The target is a nucleotidyltransferase domain-containing protein from Halomonadaceae.

Target sequence: MATDTPEPRITLHPHHRRVWVKIGDTLLADTTRAIELRERGYQLRQYIPREDVRMDLLSRSETVTQCPFKGDASYFSFGDQADVAWSYEQPLEGMEVIEVKLAFNAEFAS

Starting antibody Fv: VH: EVQLVQSGAEVKKPGASVKVSCKASGYTFTEYVVHWVRQAPGQGLEWIGGILALLGRTFYRRKFQGRVTMTADTSTSTVYMELSSLRSEDTAVYYCAREYETRGYFDYWGQGTLVTVSS VL: DVQVTQSPSSLSASVGDRVTITCRSSESVKDGEGRQELSWYLHKPGKAPQLLIYEGSNRASGVPDRFSGSGSGTDFTLTISSLQPEDFATYYCQQGYKRPFTFGQGTKVEIK

Backbone model:
């Protein structure tokens, strides 16, 4: 059996089904234009265009985390709920399609 | 079986540099970040930084920036850590460790390399 | 930087005792997946550290079930339900949520 080149750790897929995000009774995002990020060892993650997100209800956090494959993630809070969403505003090469799009904590997305 | 095998002990004078190697086997070397963690005598564990060989991307703790350089040789599956301008407080056991799947924990560790800095 | 503080710094115990070590982080270490990015290591002089618990509560492969981790957010606990002779060591917690990765100061578990 020949050994193939390993699959890329991260793949990006246009997601045409409805994705929506709700925290408490507030709908924060609703889109059919998410980018689905598939990463080894992680849940599927929807990256949502900002025009489909209630950015007026989110506040920028000082939190930054670093992914060796995607780049630095900036975070957003909703009211007193800290760091419910993140975005790669200057993603690494190969991740450009998720640039500035928002992903949310798994507990809030549907 | 994942293994990380480090180079032998080093004795250095203050102001010198040291380069410690960590040879990896048993996994796809380029897909994991390898970190360096040290323990000075009587002290706890201290994270120094890490390197992802696939992209050559390095991450250094601020206190070591300017003195540490991490490199990788994919042809030998080996990570190197070079620490320059050595001081006596750099005397420590230096470990390499593999981070599991960018998950922030270290599942395999090298055996450690003692670096002694003395006049 | 996220600081992690262990308690106690040392303890003396007998074989068979239940041992509890706590770790508190200066901020939540929960990531966007809901994972608690807090791990525990056992370290004996002259040996490499050994992973015991990852992501707050999961035992690493080959770790006996007398070791358990619990907690969330900022407060975490390592429990050894019945201390064995090989468990006399120094234990470290470590957060992996934000760089720099940081370790607690260690807890030395000594034989009484």
């Amino acid at each position: 059996m020949a050994t193939d080149t390993p699959e890329p750790r991260i793949t990006l897929h246009p997601h045409h089904r409805r994705v929506w995000v709700k925290i408490g009774d507030t709908l924060l995002a609703d889109t059919t234009r998410a980018i689905e990020l598939r990463e080894r060892g992680y849940q599927l993650r929807q990256y949502i265009p900002r025009e489909d997100v209630r950015m007026d209800l989110l506040s920028r956090s000082e939190t930054v985390t670093q992914c060796p494959f995607k780049g630095d993630a900036s975070y957003f809070s909703f009211g007193d709920q800290a760091d419910v969403a993140w975005s790669y505003e200057q993603p690494l090469e190969g991740m450009e399609v998720i640039e500035v799009k928002l992903a949310f904590n798994a507990e809030f997305a549907s | 079986e994942v293994q990380l095998v480090q180079s032998g002990a080093e004795v250095k004078k203050p102001g010198a540099s040291v380069k410690v190697s960590c040879k990896a086997s048993g996994y796809t070397f380029t897909e994991y970040v390898v970190h360096w963690v040290r323990q000075a005598p009587g002290q706890g564990l201290e994270w120094i930084g890490g390197i992802l060989a696939l992209l050559g991307r390095t991450f250094y703790r601020r206190k070591f920036q300017g003195r540490v350089t991490m490199t990788a040789d994919t042809s030998t599956s080996t990570v190197y850590m070079e620490l320059s301008s050595l001081r006596s407080e750099d005397t420590a056991v230096y470990y390499c460790a593999r981070e599991y799947e960018t998950r922030g924990y270290f599942d395999y560790w090298g055996q450690g390399t003692l670096v002694t800095v003395s006049s | 930087d996220v600081q992690v503080t262990q308690s106690p710094s040392s303890l003396s115990a007998s074989v068979g005792d239940r041992v509890t070590i706590t770790c508190r982080s200066s901020e939540s270490v929960k990531d966007g997946e809901g994972r608690q990015e807090l791990s525990w290591y056992l370290h004996k002089p002259g040996k490499a550290p050994q992973l015991l618990i990852y992501e707050g509560s999961n035992r690493a492969s080959g770790v006996p079930d007398r070791f358990s981790g619990s907690g969330s957010g900022t407060d975490f606990t390592l429990t050894i339900s019945s201390l064995q002779p090989e468990d006399f060591a120094t234990y470290y917690c470590q957060q992996g949520y934000k760089r720099p990765f940081t370790f607690g100061q260690g807890t030395k578990v000594e034989i009484k």

All structures and outcomes are computed, not measured, and each effect comes from comparing predicted interfaces.

The first candidate carries L:E33Y in CDR-L1 (H: and L: mark the binder's heavy and light chains, each numbered sequentially; target residues have no prefix). The glutamate rests against Y42 and Q43, hydrogen-bonds to the Q43 backbone and forms a salt bridge with R45. The variant is predicted to be a stronger binder than the starting design and becomes the incumbent. The tyrosine gives up both polar interactions and lies against Y42, R45 and W86, suggesting that this patch rewards aromatic packing more than charge pairing.

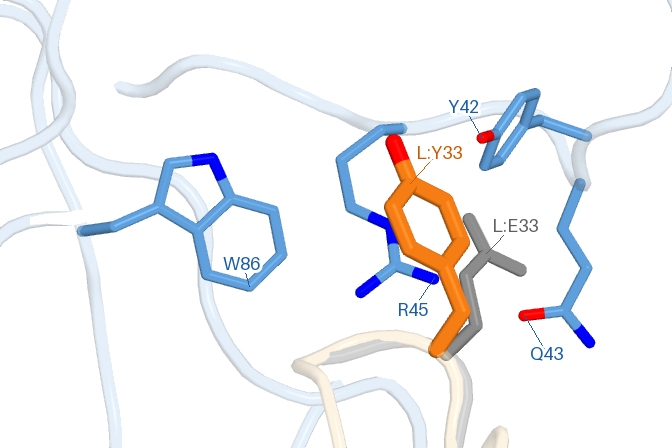
L:E33Y with Y42, Q43, R45 and W86, showing the old side chain in gray, the new one in orange and target residues in blue. These views use one predicted model apiece and draw its polar contacts as dashes; the text follows the consensus of the predictions, so the two can differ.

H:T102K replaces a CDR-H3 threonine that hydrogen-bonds to Y42 through both backbone and side chain and touches P68 and F69. Following this substitution, the target is expected to be bound less well than by the incumbent. The lysine contacts Y42, C67, P68 and F69 and pairs with E39, but loses the hydrogen bonds and approaches the like-charged K70. Those costs probably outweigh the new salt bridge.

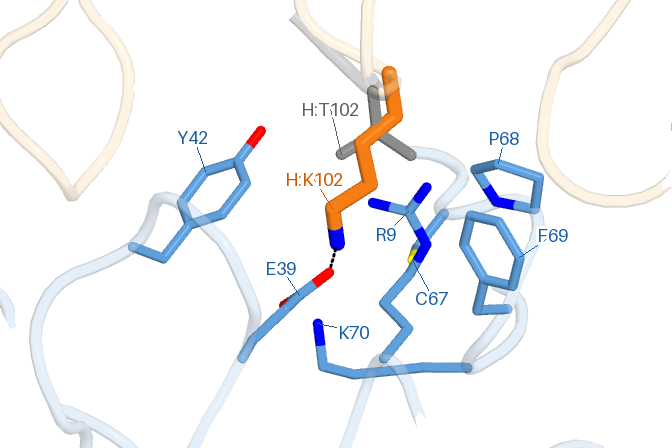
H:T102K with target residues including E39, Y42, P68, F69 and K70.

The next candidate combines L:R35F and L:E37L in CDR-L1. The arginine hydrogen-bonds to the G41 backbone and leans on Y42, while the glutamate has no consistent target contact. In the modelled complex, this variant binds more favorably than the incumbent, and both substitutions are carried forward. L:F35 keeps the Y42 contact, and L:L37 likewise has no steady partner. Ring-to-ring packing may help, but neither substitution can be credited separately.

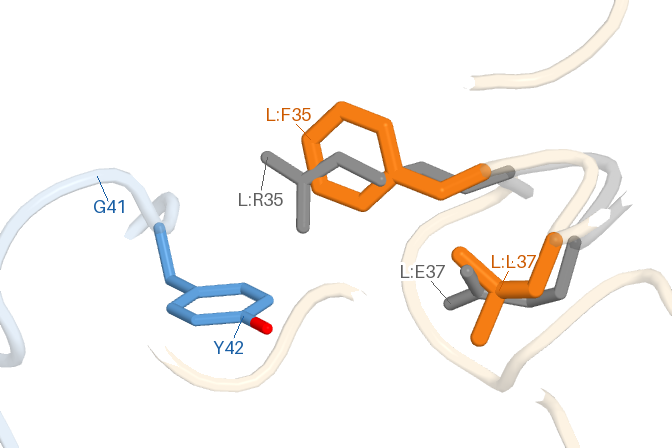
L:R35F and L:E37L with G41 and Y42.

H:L52W enlarges a CDR-H2 leucine seated against P68 and F69. This variant is predicted to be a much weaker binder than the incumbent. It cannot be placed reliably on the target, so its contacts are unknown, although the indole may be too bulky for the space that leucine fills.

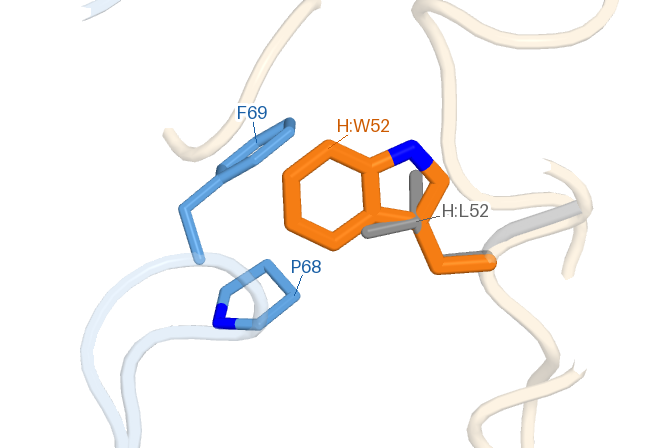
H:L52W laid onto the incumbent's pose, with P68 and F69.

L:Y97L alters a CDR-L3 tyrosine that lies against T65. With this substitution, the target is expected to be bound far more weakly than by the incumbent. The leucine only grazes T65, perhaps because the position needs a longer side chain with a polar end.

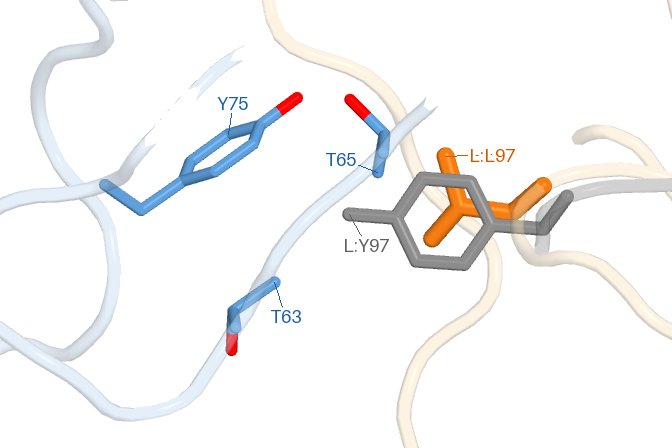
L:Y97L with T63, T65 and Y75.

L:G32D adds a side chain to a CDR-L1 glycine in marginal contact with R45, W86, N105 and A106. In the computed complex, the variant binds far less favorably than the incumbent. The aspartate hydrogen-bonds to Y75 and, through its backbone, to R45, and it presses against Y75 and W86. Meanwhile, L:Y33 loses its W86 contact. Disturbing that neighbor and partly burying a charge may cost more than the new bonds return.

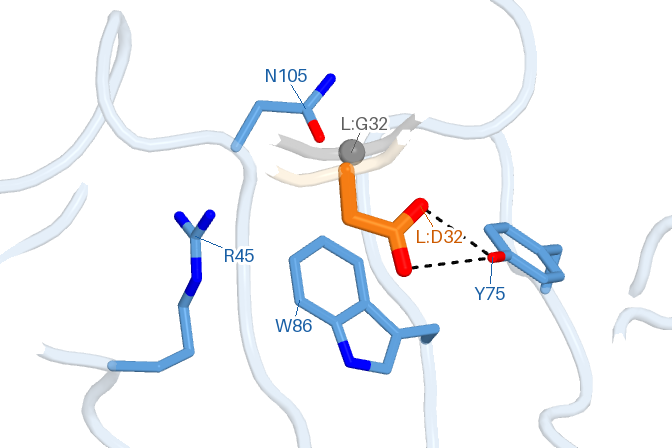
L:G32D with R45, Y75, W86 and N105.

Another candidate pairs H:R57F in CDR-H2 with L:K30I in CDR-L1. In the incumbent, the arginine rests on L92 and the lysine forms a salt bridge with E107. The variant is predicted to be a much weaker binder. No dependable arrangement of the complex emerges. Removing either positive charge could matter, but the two effects cannot be separated.

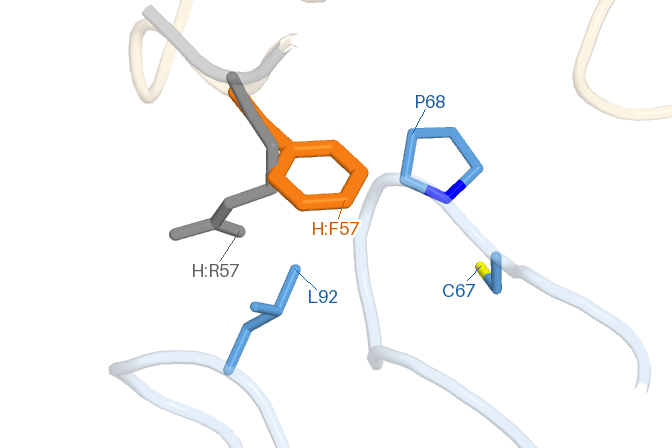
H:R57F with C67, P68 and L92.

H:R57I changes only the arginine that contacts L92. Following this substitution, the target is expected to be bound far less well than by the incumbent. The isoleucine just brushes P68 and L92. A short nonpolar side chain probably lacks the reach and charge that let arginine engage the C67 backbone and D72 in the starting design.

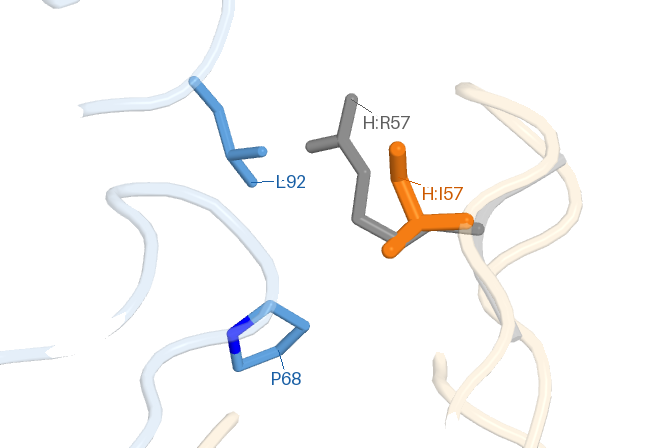
H:R57I with P68 and L92.

H:L52Y returns to the leucine against P68 and F69. In the modelled complex, this variant binds far less favorably than the incumbent. The tyrosine touches the same residues, so the contacts do not explain the loss. Together with the tryptophan result, it suggests that large aromatic rings fit poorly here.

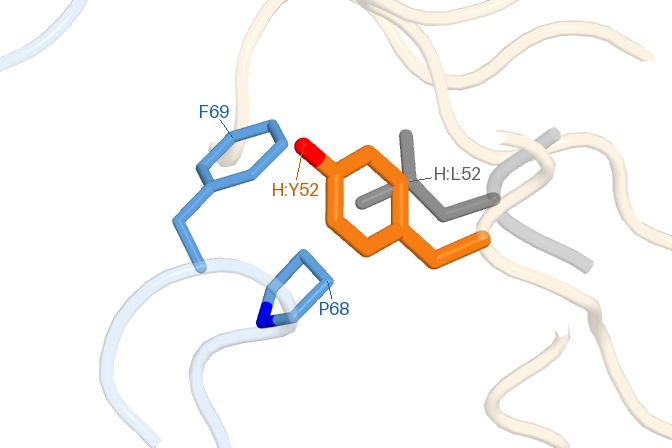
H:L52Y with P68 and F69.

L:D31F and L:Y33F come together in CDR-L1. The aspartate has no persistent target contact, whereas the tyrosine meets Y42, R45 and W86. This candidate is predicted to be a much weaker binder than the incumbent, and its position on the target is uncertain. The aspartate may support the loop's shape, or the tyrosine hydroxyl may matter, but the pair isolates neither.

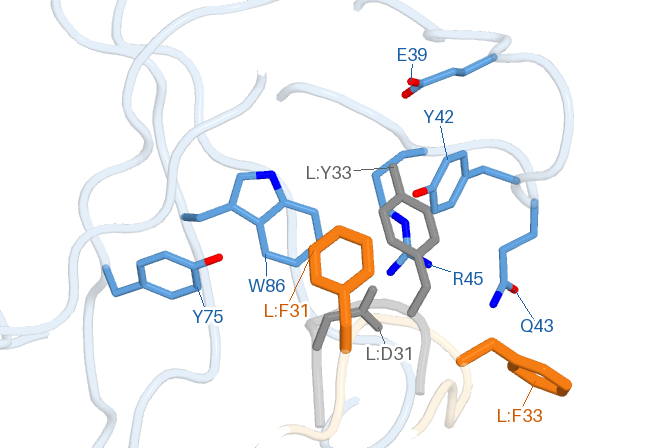
L:D31F and L:Y33F laid onto the incumbent's pose, with target residues including Y42, R45 and W86.

H:R103Y replaces a CDR-H3 arginine that hydrogen-bonds to the G41 backbone and lies against Y42. With tyrosine here, the target is expected to be bound far more weakly than by the incumbent. The complex is too uncertain to assign contacts. A rigid ring may be unable to reach G41 as the flexible arginine does.

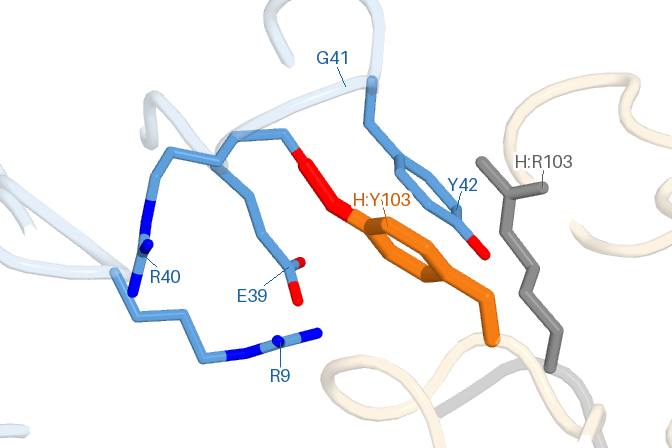
H:R103Y with R9, E39, R40, G41 and Y42.

H:R103I puts a branched aliphatic residue at the same site beside G41 and Y42. This variant is computed to bind far less favorably than the incumbent, again without a reliable binding geometry. An isoleucine side chain cannot donate a hydrogen bond, and both results point to a need for arginine's length and guanidinium group.

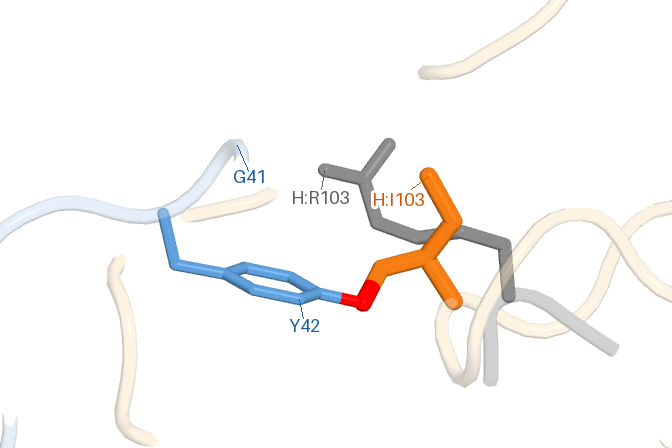
H:R103I with G41 and Y42.

L:R99S shortens a CDR-L3 arginine that touches Q66 and hydrogen-bonds to it through its own backbone. The variant is about equal to the incumbent in predicted binding, and the arginine is retained. The serine also hydrogen-bonds to Q66, and H:R57 gains a contact with P68. A small polar residue may therefore suffice here.

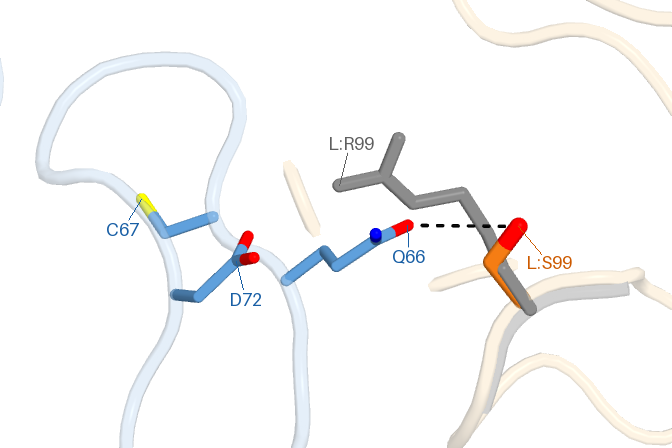
L:R99S with Q66, C67 and D72.

L:Y97R places a positive charge where tyrosine meets T65. Following this substitution, the target is expected to be bound better, and the candidate becomes the incumbent. The arginine only skims T65 and Y75, while L:R99 trades its packing against Q66 for a hydrogen bond to that residue's backbone. The light direct contacts do not explain the gain. A long, polar-tipped side chain may position the loop in a way that leucine cannot.

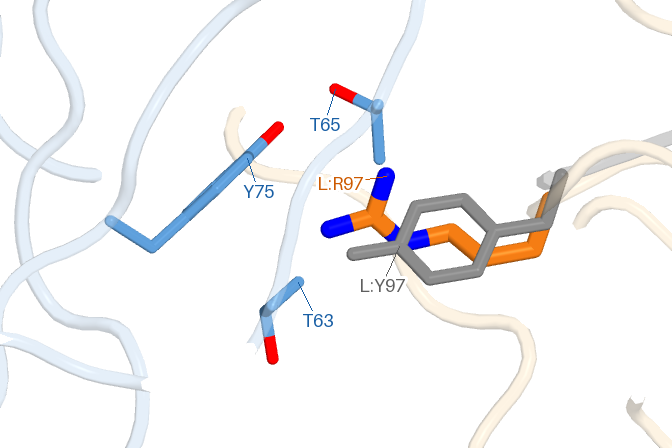
L:Y97R with T63, T65 and Y75.

H:R57E reverses the charge of an arginine that, in this incumbent, hydrogen-bonds to the C67 and P68 backbones, pairs with D72 and rests on L92. The variant is modelled as binding far less favorably, with no trustworthy placement on the target. Glutamate cannot donate those hydrogen bonds and would probably be repelled by D72.

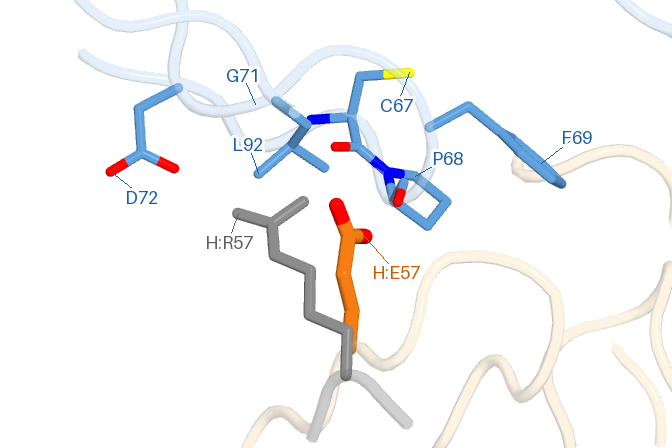
H:R57E laid onto the incumbent's pose, with target residues including C67, P68, D72 and L92.

The best design of the series carries L:E33Y, L:R35F, L:E37L and L:Y97R. Its interface is confidently modelled, and its predicted binding is far better than that of the starting design.

Best design: VH: EVQLVQSGAEVKKPGASVKVSCKASGYTFTEYVVHWVRQAPGQGLEWIGGILALLGRTFYRRKFQGRVTMTADTSTSTVYMELSSLRSEDTAVYYCAREYETRGYFDYWGQGTLVTVSS VL: DVQVTQSPSSLSASVGDRVTITCRSSESVKDGYGFQLLSWYLHKPGKAPQLLIYEGSNRASGVPDRFSGSGSGTDFTLTISSLQPEDFATYYCQQGRKRPFTFGQGTKVEIK

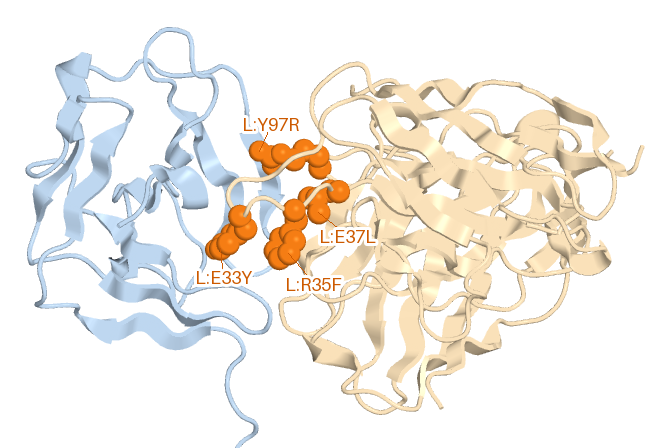
The whole final complex, with the target in pale blue, the binder in pale orange and side chains that differ from the start as orange spheres.

Against this target, the predictions favor a binder that surrounds Y42 and the P68–F69 loop. Around Y42, they favor tyrosine at L:33, which also reaches R45 and W86, a small hydrogen-bonding threonine at H:102 and arginine at H:103. Phenylalanine at L:35 is favored in combination with leucine at L:37. At the loop, they favor a medium-sized aliphatic leucine at H:52 and arginine at H:57, which engages the target backbone and D72. Near T65 and Q66, arginine is preferred at L:97, while L:99 accepts arginine or serine. The best design also has salt bridges from H:E31 to R40, H:E101 to R9 and L:K30 to E107, although none is tested alone.

The predictions disfavor large aromatics at H:52, lysine at H:102, aspartate in place of L:G32, leucine at L:97, paired phenylalanines at L:31 and L:33, and every tested replacement of H:R57 or H:R103.